The starting design is a nanobody directed at an Rha family transcriptional regulator, and it rests its CDR2 and CDR3 loops on a largely helical patch of that target.

Target sequence: MKNPFEKLVEHFGSQNATAAALGVKQGTVSGWVRGVHGMAAEVAMRAEIVTNGEIKARDLRPSIPGHAA

Starting nanobody: QVQLQESGGGTVQPGGSLKLSCSAAPEIASRLVLYGWFRQAPGQEREFVAGIFTLTGGTYYADSVKGRFTISRDNAMNAVYLQMNSVKAEDTAVYYCAALDRYGNVLKASSYAYWGQGTQVTVSS

Computed backbone of the complex, before any changes:
Amino acid sequence: MKNPFEKLVEHFGSQNATAAALGVKQGTVSGWVRGVHGMAAEVAMRAEIVTNGEIKARDLRPSIPGHAA
Amino acid sequence: QVQLQESGGGTVQPGGSLKLSCSAAPEIASRLVLYGWFRQAPGQEREFVAGIFTLTGGTYYADSVKGRFTISRDNAMNAVYLQMNSVKAEDTAVYYCAALDRYGNVLKASSYAYWGQGTQVTVSS
């Protein structure tokens, strides 16, 4: 299975487009895909929004706590 | 009904500047997640130029226009602009505003749900 960062890039068509959708630099996206650094929790939540729920924030950052009302 | 409307097209000299505008009808504006500009020269396929995401304000450009064109957005006016600087003859085309109400592949014209009628830009001496 593709890792969730590869799925994220595939969703938008390129690393540059993914970076724009999430409000980060392309190098940051490259770092996620290569595994050299993790994704911030706020960005992981945004990624779930911008993938229409297809990629979950917890899949991108497993330490994210469950939502509290 | 017109859902996206472009303006600002015209003739410009090589090396000059031109600013295109696109306005979204109020009925769709709150649903839009991405605006894009595409262009089509005679005998060519429609080509992605630039895009802007409404959530983040993040922008994305085709390599052929990077550093010369700037896309921007005015939330209060439900408007998107394309500032074209240092224009070249190869920029001559009909420019289309397009928009999406769901996230997806920003480079494919087929992904875009809303389209303007197009505005002609001609680069000539």
């Amino acid at each position: 299975m593709k890792n969730p960062f590869e799925k994220l890039v595939e969703h938008f068509g390129s690393q540059n487009a993914t970076a724009a959708a999430l409000g980060v630099k392309q190098g940051t996206v490259s770092g996620w895909v290569r595994g050299v650094h993790g994704m911030a929790a706020e960005v992981a939540m945004r990624a779930e929004i911008v993938t229409n729920g297809e990629i979950k924030a917890r899949d991108l950052r497993p330490s994210i706590p469950g939502h509290a009302a | 009904q017109v859902q996206l409307q472009e303006s600002g097209g015209g003739t410009v000299q090589p090396g000059g500047s031109l600013k295109l505008s696109c306005s979204a009808a109020p009925e769709i504006a709150s649903r839009l997640v991405l605006y894009g500009w595409f262009r089509q020269a005679p005998g060519q396929e429609r080509e992605f130029v630039a895009g802007i995401f409404t959530l983040t304000g993040g922008t994305y450009y085709a390599d052929s226009v990077k550093g010369r064109f700037t896309i921007s957005r005015d939330n209060a006016m439900n408007a998107v602009y394309l500032q074209m600087n240092s224009v070249k003859a190869e920029d001559t085309a009909v420019y289309y505003c397009a928009a999406l109400d769901r996230y997806g592949n920003v480079l494919k014209a087929s992904s875009y749900a809303y389209w303007g009628q197009g505005t002609q830009v001609t680069v000539s001496s």

Residues are numbered sequentially along each chain, not by an antibody scheme. In CDR2, F53 packs on the target's F12, A20 and A21, while L55, T56 and Y60 make neighbouring contacts. In CDR3, Y103 lies against the target's F12 and V50. All structures and binding effects here, however plausible, are computed rather than measured.

Each step makes one or more replacements in the incumbent, the best nanobody so far, and is judged against it.

Nanobody Y60, in CDR2, packs on the target's N16 and A17. Is binding lost with Y60F?

Result: No, a gain is predicted, and this variant becomes the incumbent. F60 keeps both contacts and adds target A20. Dropping the hydroxyl probably suits this alanine-rich helix face.

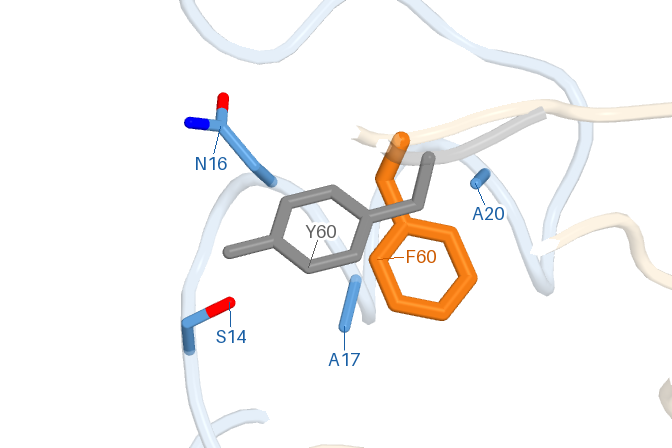
Y60F beside target N16, A17 and A20, with the old side chain gray, the new one orange and the target's residues blue. Throughout, dashed lines are the polar contacts of just the one model drawn; the text counts only contacts that most of the models share.

G58 in CDR2 grazes target A20, while Y103 packs on target F12 and V50 and hydrogen-bonds to N52 through its own backbone. Is the effect of G58F with Y103F on affinity positive, negative or null?

Result: Strongly negative in the prediction, with no reliable docking. A ring in place of glycine may crowd the loop, but either replacement could be responsible.

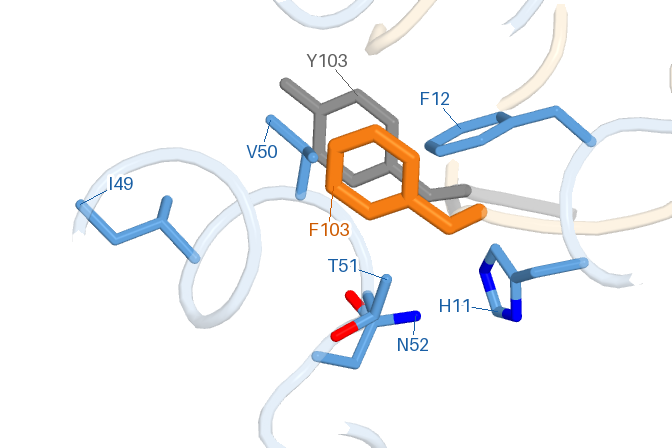
Y103F, overlaid on the incumbent's pose, near target F12, V50 and N52.

F60 covers the target's N16, A17 and A20. Would F60L hurt how the nanobody sticks?

Result: No, no real effect is predicted, and F60 stays. Leucine retains target N16 and A17 but loses A20, while nanobody N105 gains packing on target F12. Position 60 seems to favor nonpolar character without needing a ring.

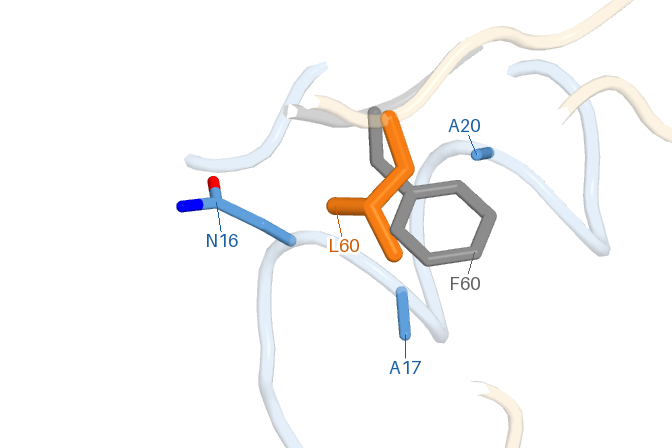
F60L beside target N16, A17 and A20.

V106, in CDR3, shares a backbone-to-backbone hydrogen bond with target F12. Does V106K make the nanobody stickier?

Result: No, it is predicted to be far less sticky, and the model cannot place it confidently. A long, charged lysine probably fits poorly beside the nonpolar target residues F12 and A17.

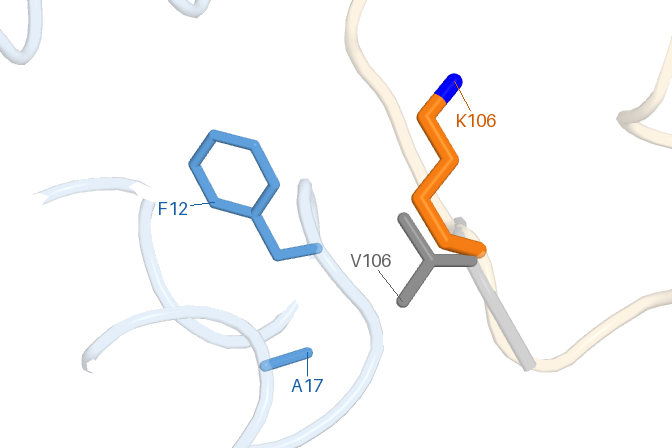
V106K near target F12 and A17.

F53 and F60 share the target surface around A20, Y103 lies on target F12 and V50, and L107 in CDR3 brushes target F12, G13 and S14. Is the variant with F53W, F60L, Y103F and L107V a gain or a loss for binding?

Result: Seemingly a large loss, with no dependable complex predicted. F60L is tolerated alone, so suspicion falls on the other three or on the combination.

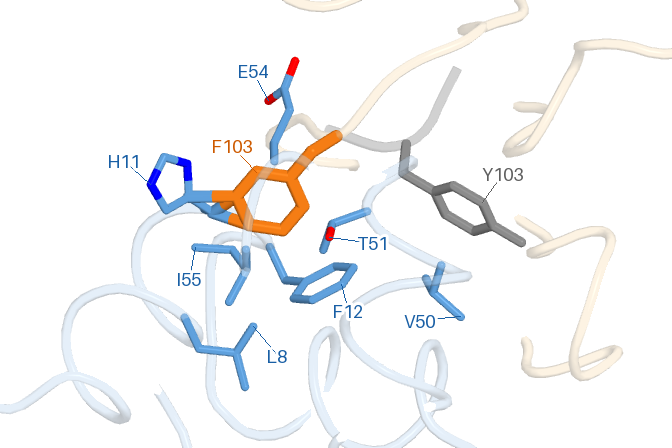
Y103F near target H11, F12 and V50.

R102, in CDR3, has only glancing contact with the target's N52 and E54. Is binding lost with R102G?

Result: Yes, predicted binding declines sharply, and no convincing pose emerges. Such light contacts hardly explain this. Arginine may offer a useful charge near target E54, or glycine may leave the loop too flexible.

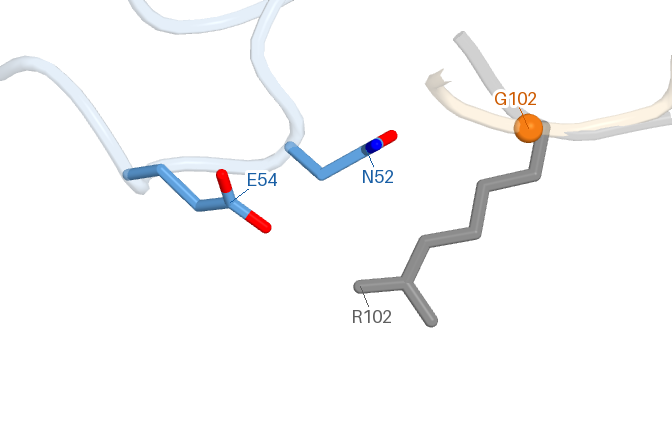
R102G, overlaid on the incumbent's pose, near target N52 and E54.

Y103 sets its ring against target F12 and V50. Is the effect of Y103D on affinity positive, negative or null?

Result: Heavily negative by computation, with the docking left uncertain. Aspartate probably brings a poorly accommodated charge to these nonpolar side chains.

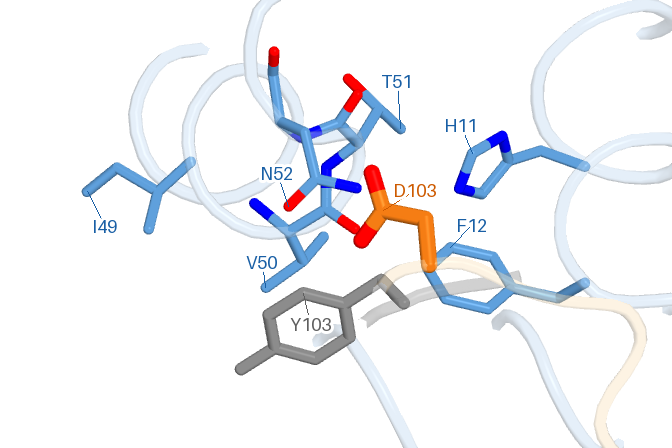
Y103D, overlaid on the incumbent's pose, near target H11, F12 and V50.

F53 packs on target F12, A20 and A21, and F60 on N16, A17 and A20. In CDR3, G104 skims target H11 and F12, and A113 makes no lasting contact. Would F53I, F60Y, G104A and A113V together hurt binding?

Result: Yes, they are predicted to hurt badly, leaving no trustworthy pose. F60Y undoes an earlier gain, but the starting design docks with that tyrosine, so other replacements likely contribute.

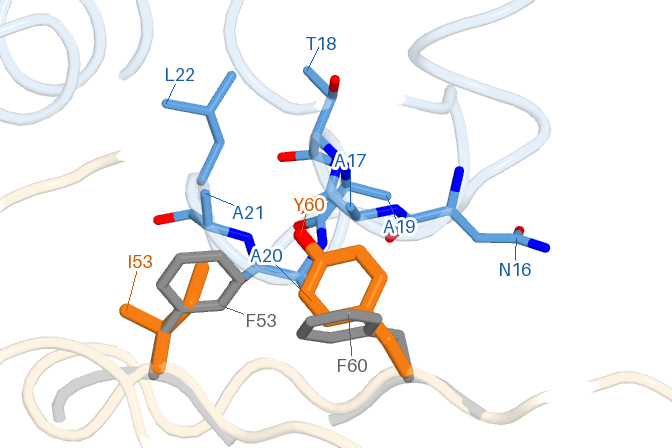
F53I and F60Y, overlaid on the incumbent's pose, near target N16, A17, A20 and A21.

T56 hydrogen-bonds to the backbone of target A20 and packs on L22 and G23. F60 rests on the target's N16, A17 and A20, R102 brushes its N52 and E54, and V106 pairs with its F12 backbone. Do T56A, F60I, R102K and V106E make the nanobody stickier?

Result: No, it should be much less sticky, and its placement is unresolved. Glutamate at 106 echoes the trouble with lysine there, although this step cannot isolate it.

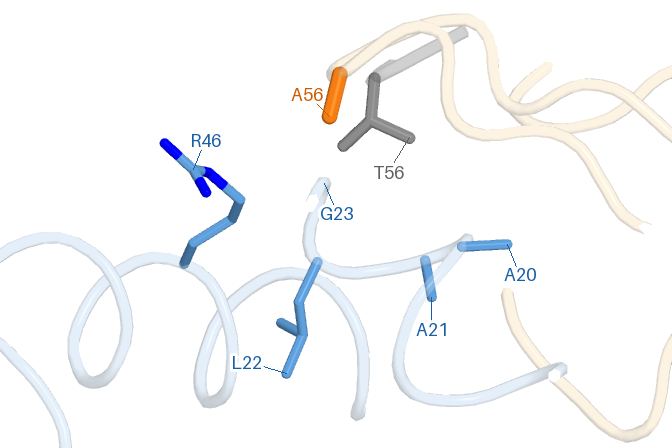
T56A near target A20, L22 and G23.

F53 sits against target F12, A20 and A21. Is F53W, on its own, a gain or a loss?

Result: A large predicted loss, without a credible docked structure. The larger indole probably overfills the space. This replacement could also suffice to explain the earlier loss that includes it.

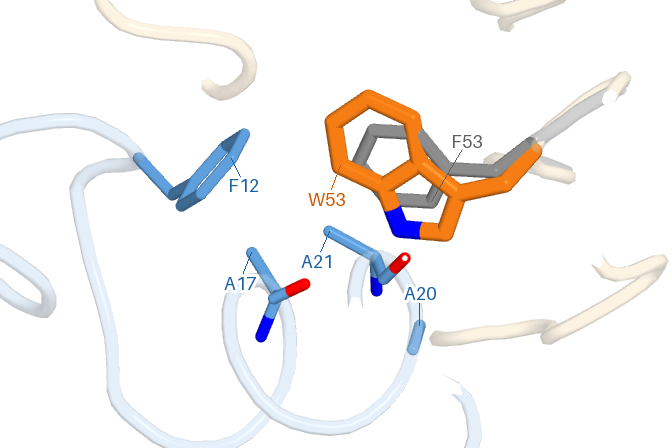
F53W, overlaid on the incumbent's pose, near target F12, A20 and A21.

D101, in CDR3, has no persistent target contact, and V106 pairs with the backbone of target F12. Is binding lost with D101R and V106T?

Result: No, it is predicted to improve, and both replacements enter the incumbent. T106 keeps the backbone pairing, adds a hydrogen bond to the backbone of target F12, and packs on F12 and A17. Threonine offers valine's shape plus a hydroxyl, a plausible advantage. R101 makes no steady contact, but its share of the gain is unknown.

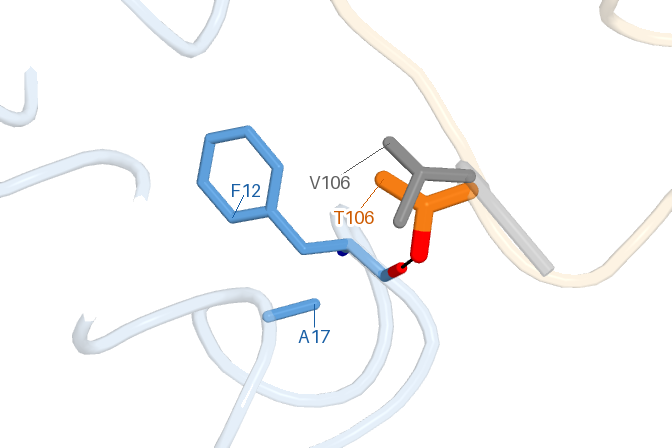
V106T beside target F12 and A17.

L55 now just reaches target V50, and Y103 packs on target F12 and V50. N105 pairs with the backbone of target H11, and T106 bonds twice to target F12. Is the effect of L55V, Y103L, N105Y and T106D positive, negative or null?

Result: Markedly negative as modelled, with no settled pose. Aspartate removes the hydroxyl at 106 and tyrosine adds bulk at 105, but the blame cannot be divided among the four.

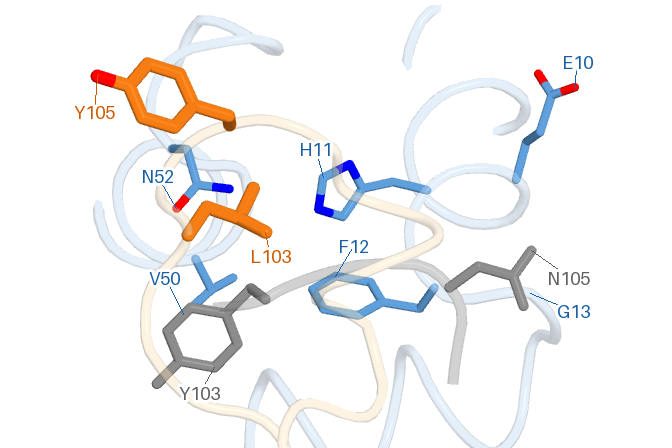
Y103L and N105Y, overlaid on the incumbent's pose, near target H11, F12 and V50.

T56 bonds to the backbone of target A20 and touches L22 and G23. Would T56L hurt binding?

Result: No, little change is expected, and the incumbent stands. L56 gives up the hydrogen bond and packs on target L22 and R46. The new packing may offset the lost bond.

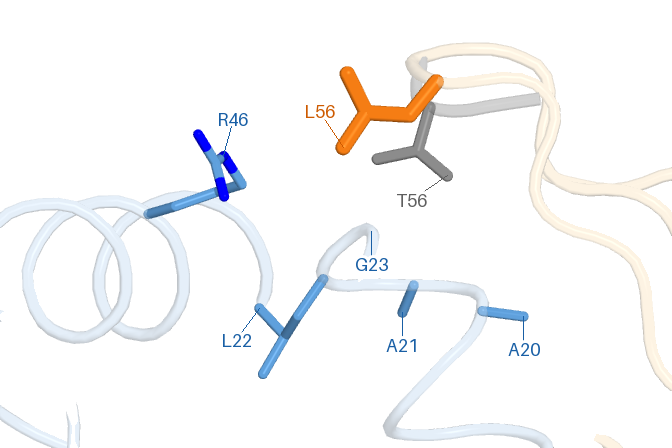
T56L near target A20, L22 and R46.

L55 lightly touches target V50, and F60 spans target N16, A17 and A20. Do L55M and F60I make the nanobody stickier?

Result: No, it is computed to be far less sticky. M55 packs on target R46, I60 keeps A17 and A20 but loses N16, and nanobody T106 loses its extra bond to the target's F12 backbone. The CDR2 changes may shift the nanobody enough to disturb CDR3.

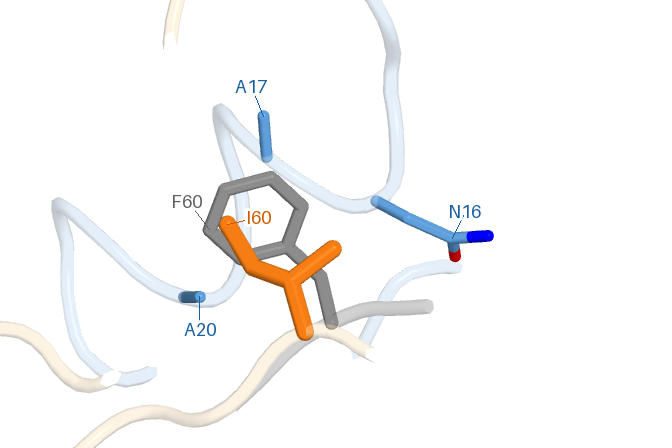
F60I near target N16, A17 and A20.

L55 grazes target V50, T56 bonds to the target's A20 backbone, R101 has no steady partner, and T106 bonds to target F12. Is the variant with L55I, T56G, R101D and T106I a gain or a loss?

Result: Apparently a severe loss, with no reliable pose computed. Both replacements from the latest gain are removed, and glycine leaves position 56 with neither a hydroxyl nor a side chain to pack. Several causes may add up.

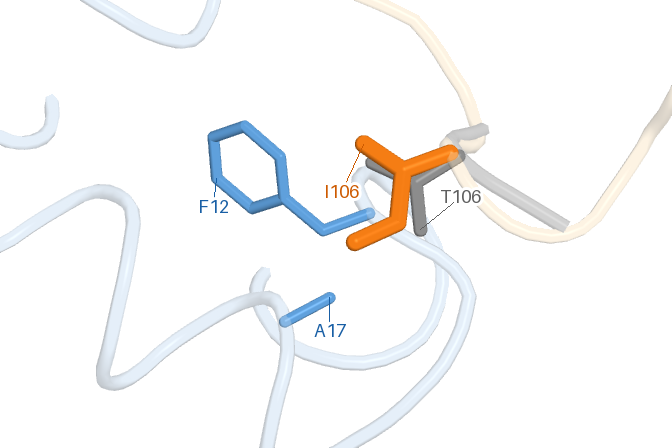
T106I, overlaid on the incumbent's pose, near target F12 and A17.

T56 bonds to the target's A20 backbone, and Y103 packs on target F12 and V50 and bonds to N52. Further along CDR3, L107 packs on target G13 and K108 makes no steady contact. Is binding lost with T56L, Y103T, L107N and K108R?

Result: No, a large gain is predicted, and all four join the incumbent. T103 packs on target F12, hydrogen-bonds to H11 through both backbone and side chain, and bonds to the V50 backbone. N107 bonds to the backbone of target G13, L56 packs on target L22 and R46, and R108 remains without a steady partner. Since T56L is neutral alone, the new CDR3 hydrogen bonds are the likeliest explanation, though no single replacement can claim the credit.

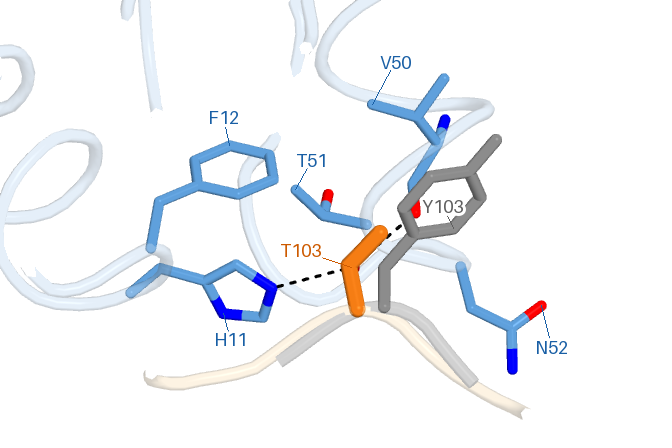
Y103T beside target H11, F12 and V50.

L56 packs on target L22 and R46, and F60 on N16, A17 and A20. T103 bonds to target H11 and V50, and N105 pairs with the H11 backbone. Is the effect of L56Y, F60I, T103H and N105W positive, negative or null?

Result: Deeply negative in the model, which finds no convincing docking. Three new rings may crowd the interface, two of them where CDR3 meets the target's backbone.

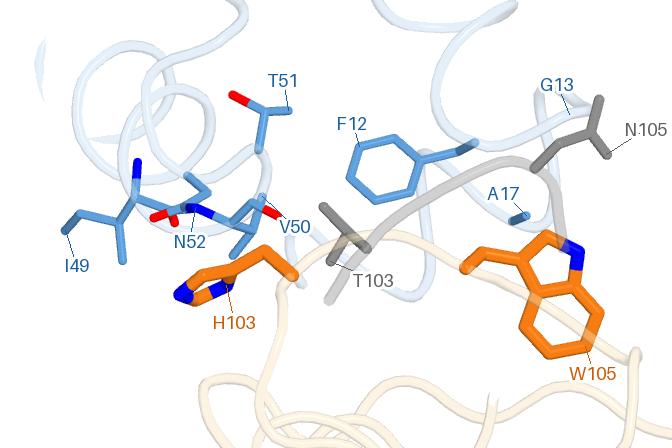
T103H and N105W near target F12, G13 and V50.

L56 rests on target L22 and R46, and F60 on the target helix around A17. Would L56W with F60L hurt binding?

Result: Yes, it is predicted to hurt greatly. W56 leaves target L22 for I49 and V50 while keeping R46, L60 retains all three contacts, and nanobody L55 gains packing on target V50. However, T106 and N107 lose hydrogen bonds to the target's F12 and G13 backbone. F60L is neutral in an earlier background, so tryptophan may be levering CDR3 out of position.

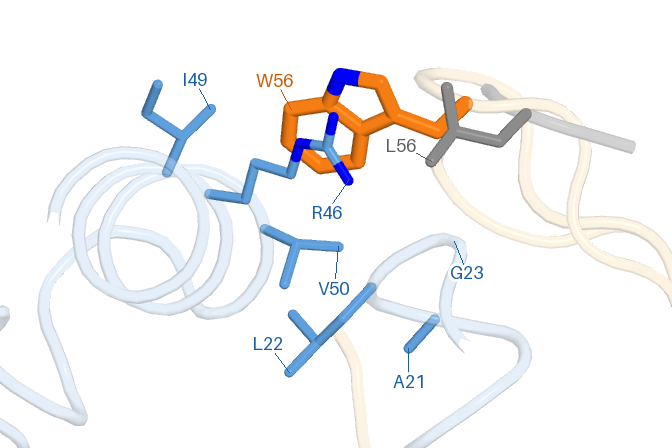
L56W near target L22, R46, I49 and V50.

T103 bonds to target H11 and V50 and packs on F12, while G104 skims target H11 and F12. Do T103Y and G104A make the nanobody stickier?

Result: No, it is expected to be much less sticky. Y103 packs on target F12 and V50 and keeps its backbone bond to H11, but threonine's other two hydrogen bonds disappear. Their loss is a likely cause, although A104, which still only skims the target, could also strain the loop.

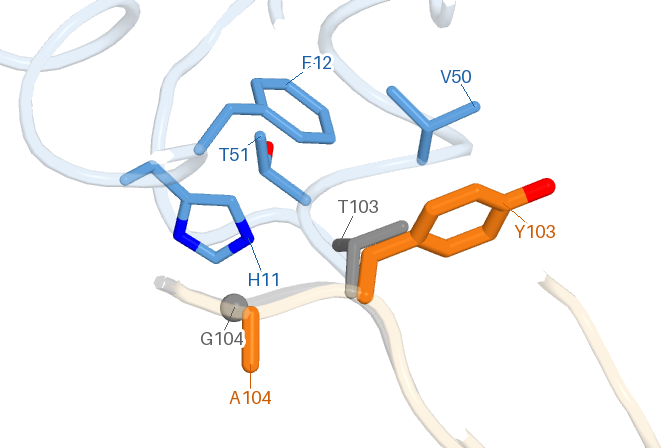
T103Y and G104A near target H11, F12 and V50.

The best design overall carries T56L, Y60F, D101R, Y103T, V106T, L107N and K108R. Its modelled interface is confident, and it is predicted to bind far better than the start.

Final nanobody: QVQLQESGGGTVQPGGSLKLSCSAAPEIASRLVLYGWFRQAPGQEREFVAGIFTLLGGTFYADSVKGRFTISRDNAMNAVYLQMNSVKAEDTAVYYCAALRRTGNTNRASSYAYWGQGTQVTVSS

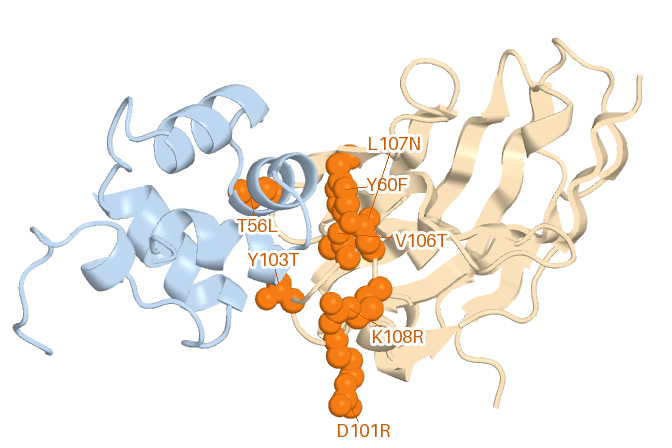
The whole final complex, with the target pale blue, the nanobody pale orange and the side chains that differ from the start as orange spheres.

The predictions favor a nanobody that combines moderately sized nonpolar side chains in CDR2 with compact hydrogen-bonding residues in CDR3. In CDR2, that means phenylalanine at 53 against target F12, A20 and A21, and phenylalanine or leucine at 60 against target N16 and A17. Position 56 accepts either leucine for packing or threonine for a hydrogen bond.

In CDR3, the favored set is T103, N105, T106 and N107, which bond along the target's H11, F12 and G13, largely to its backbone, with T103 also reaching V50. This support comes from combined replacements. Nanobody R102 is worth keeping despite its faint contacts.

The clearest things to avoid are tryptophan at 53, glycine at 102, aspartate at 103 and lysine at 106, each predicted to be very costly alone. Large rings at 56 or 105, isoleucine at 60 and alanine at 104 appear only in losing combinations and call for caution. Extra packing in CDR2 does not seem to repay the loss of CDR3's hydrogen bonds.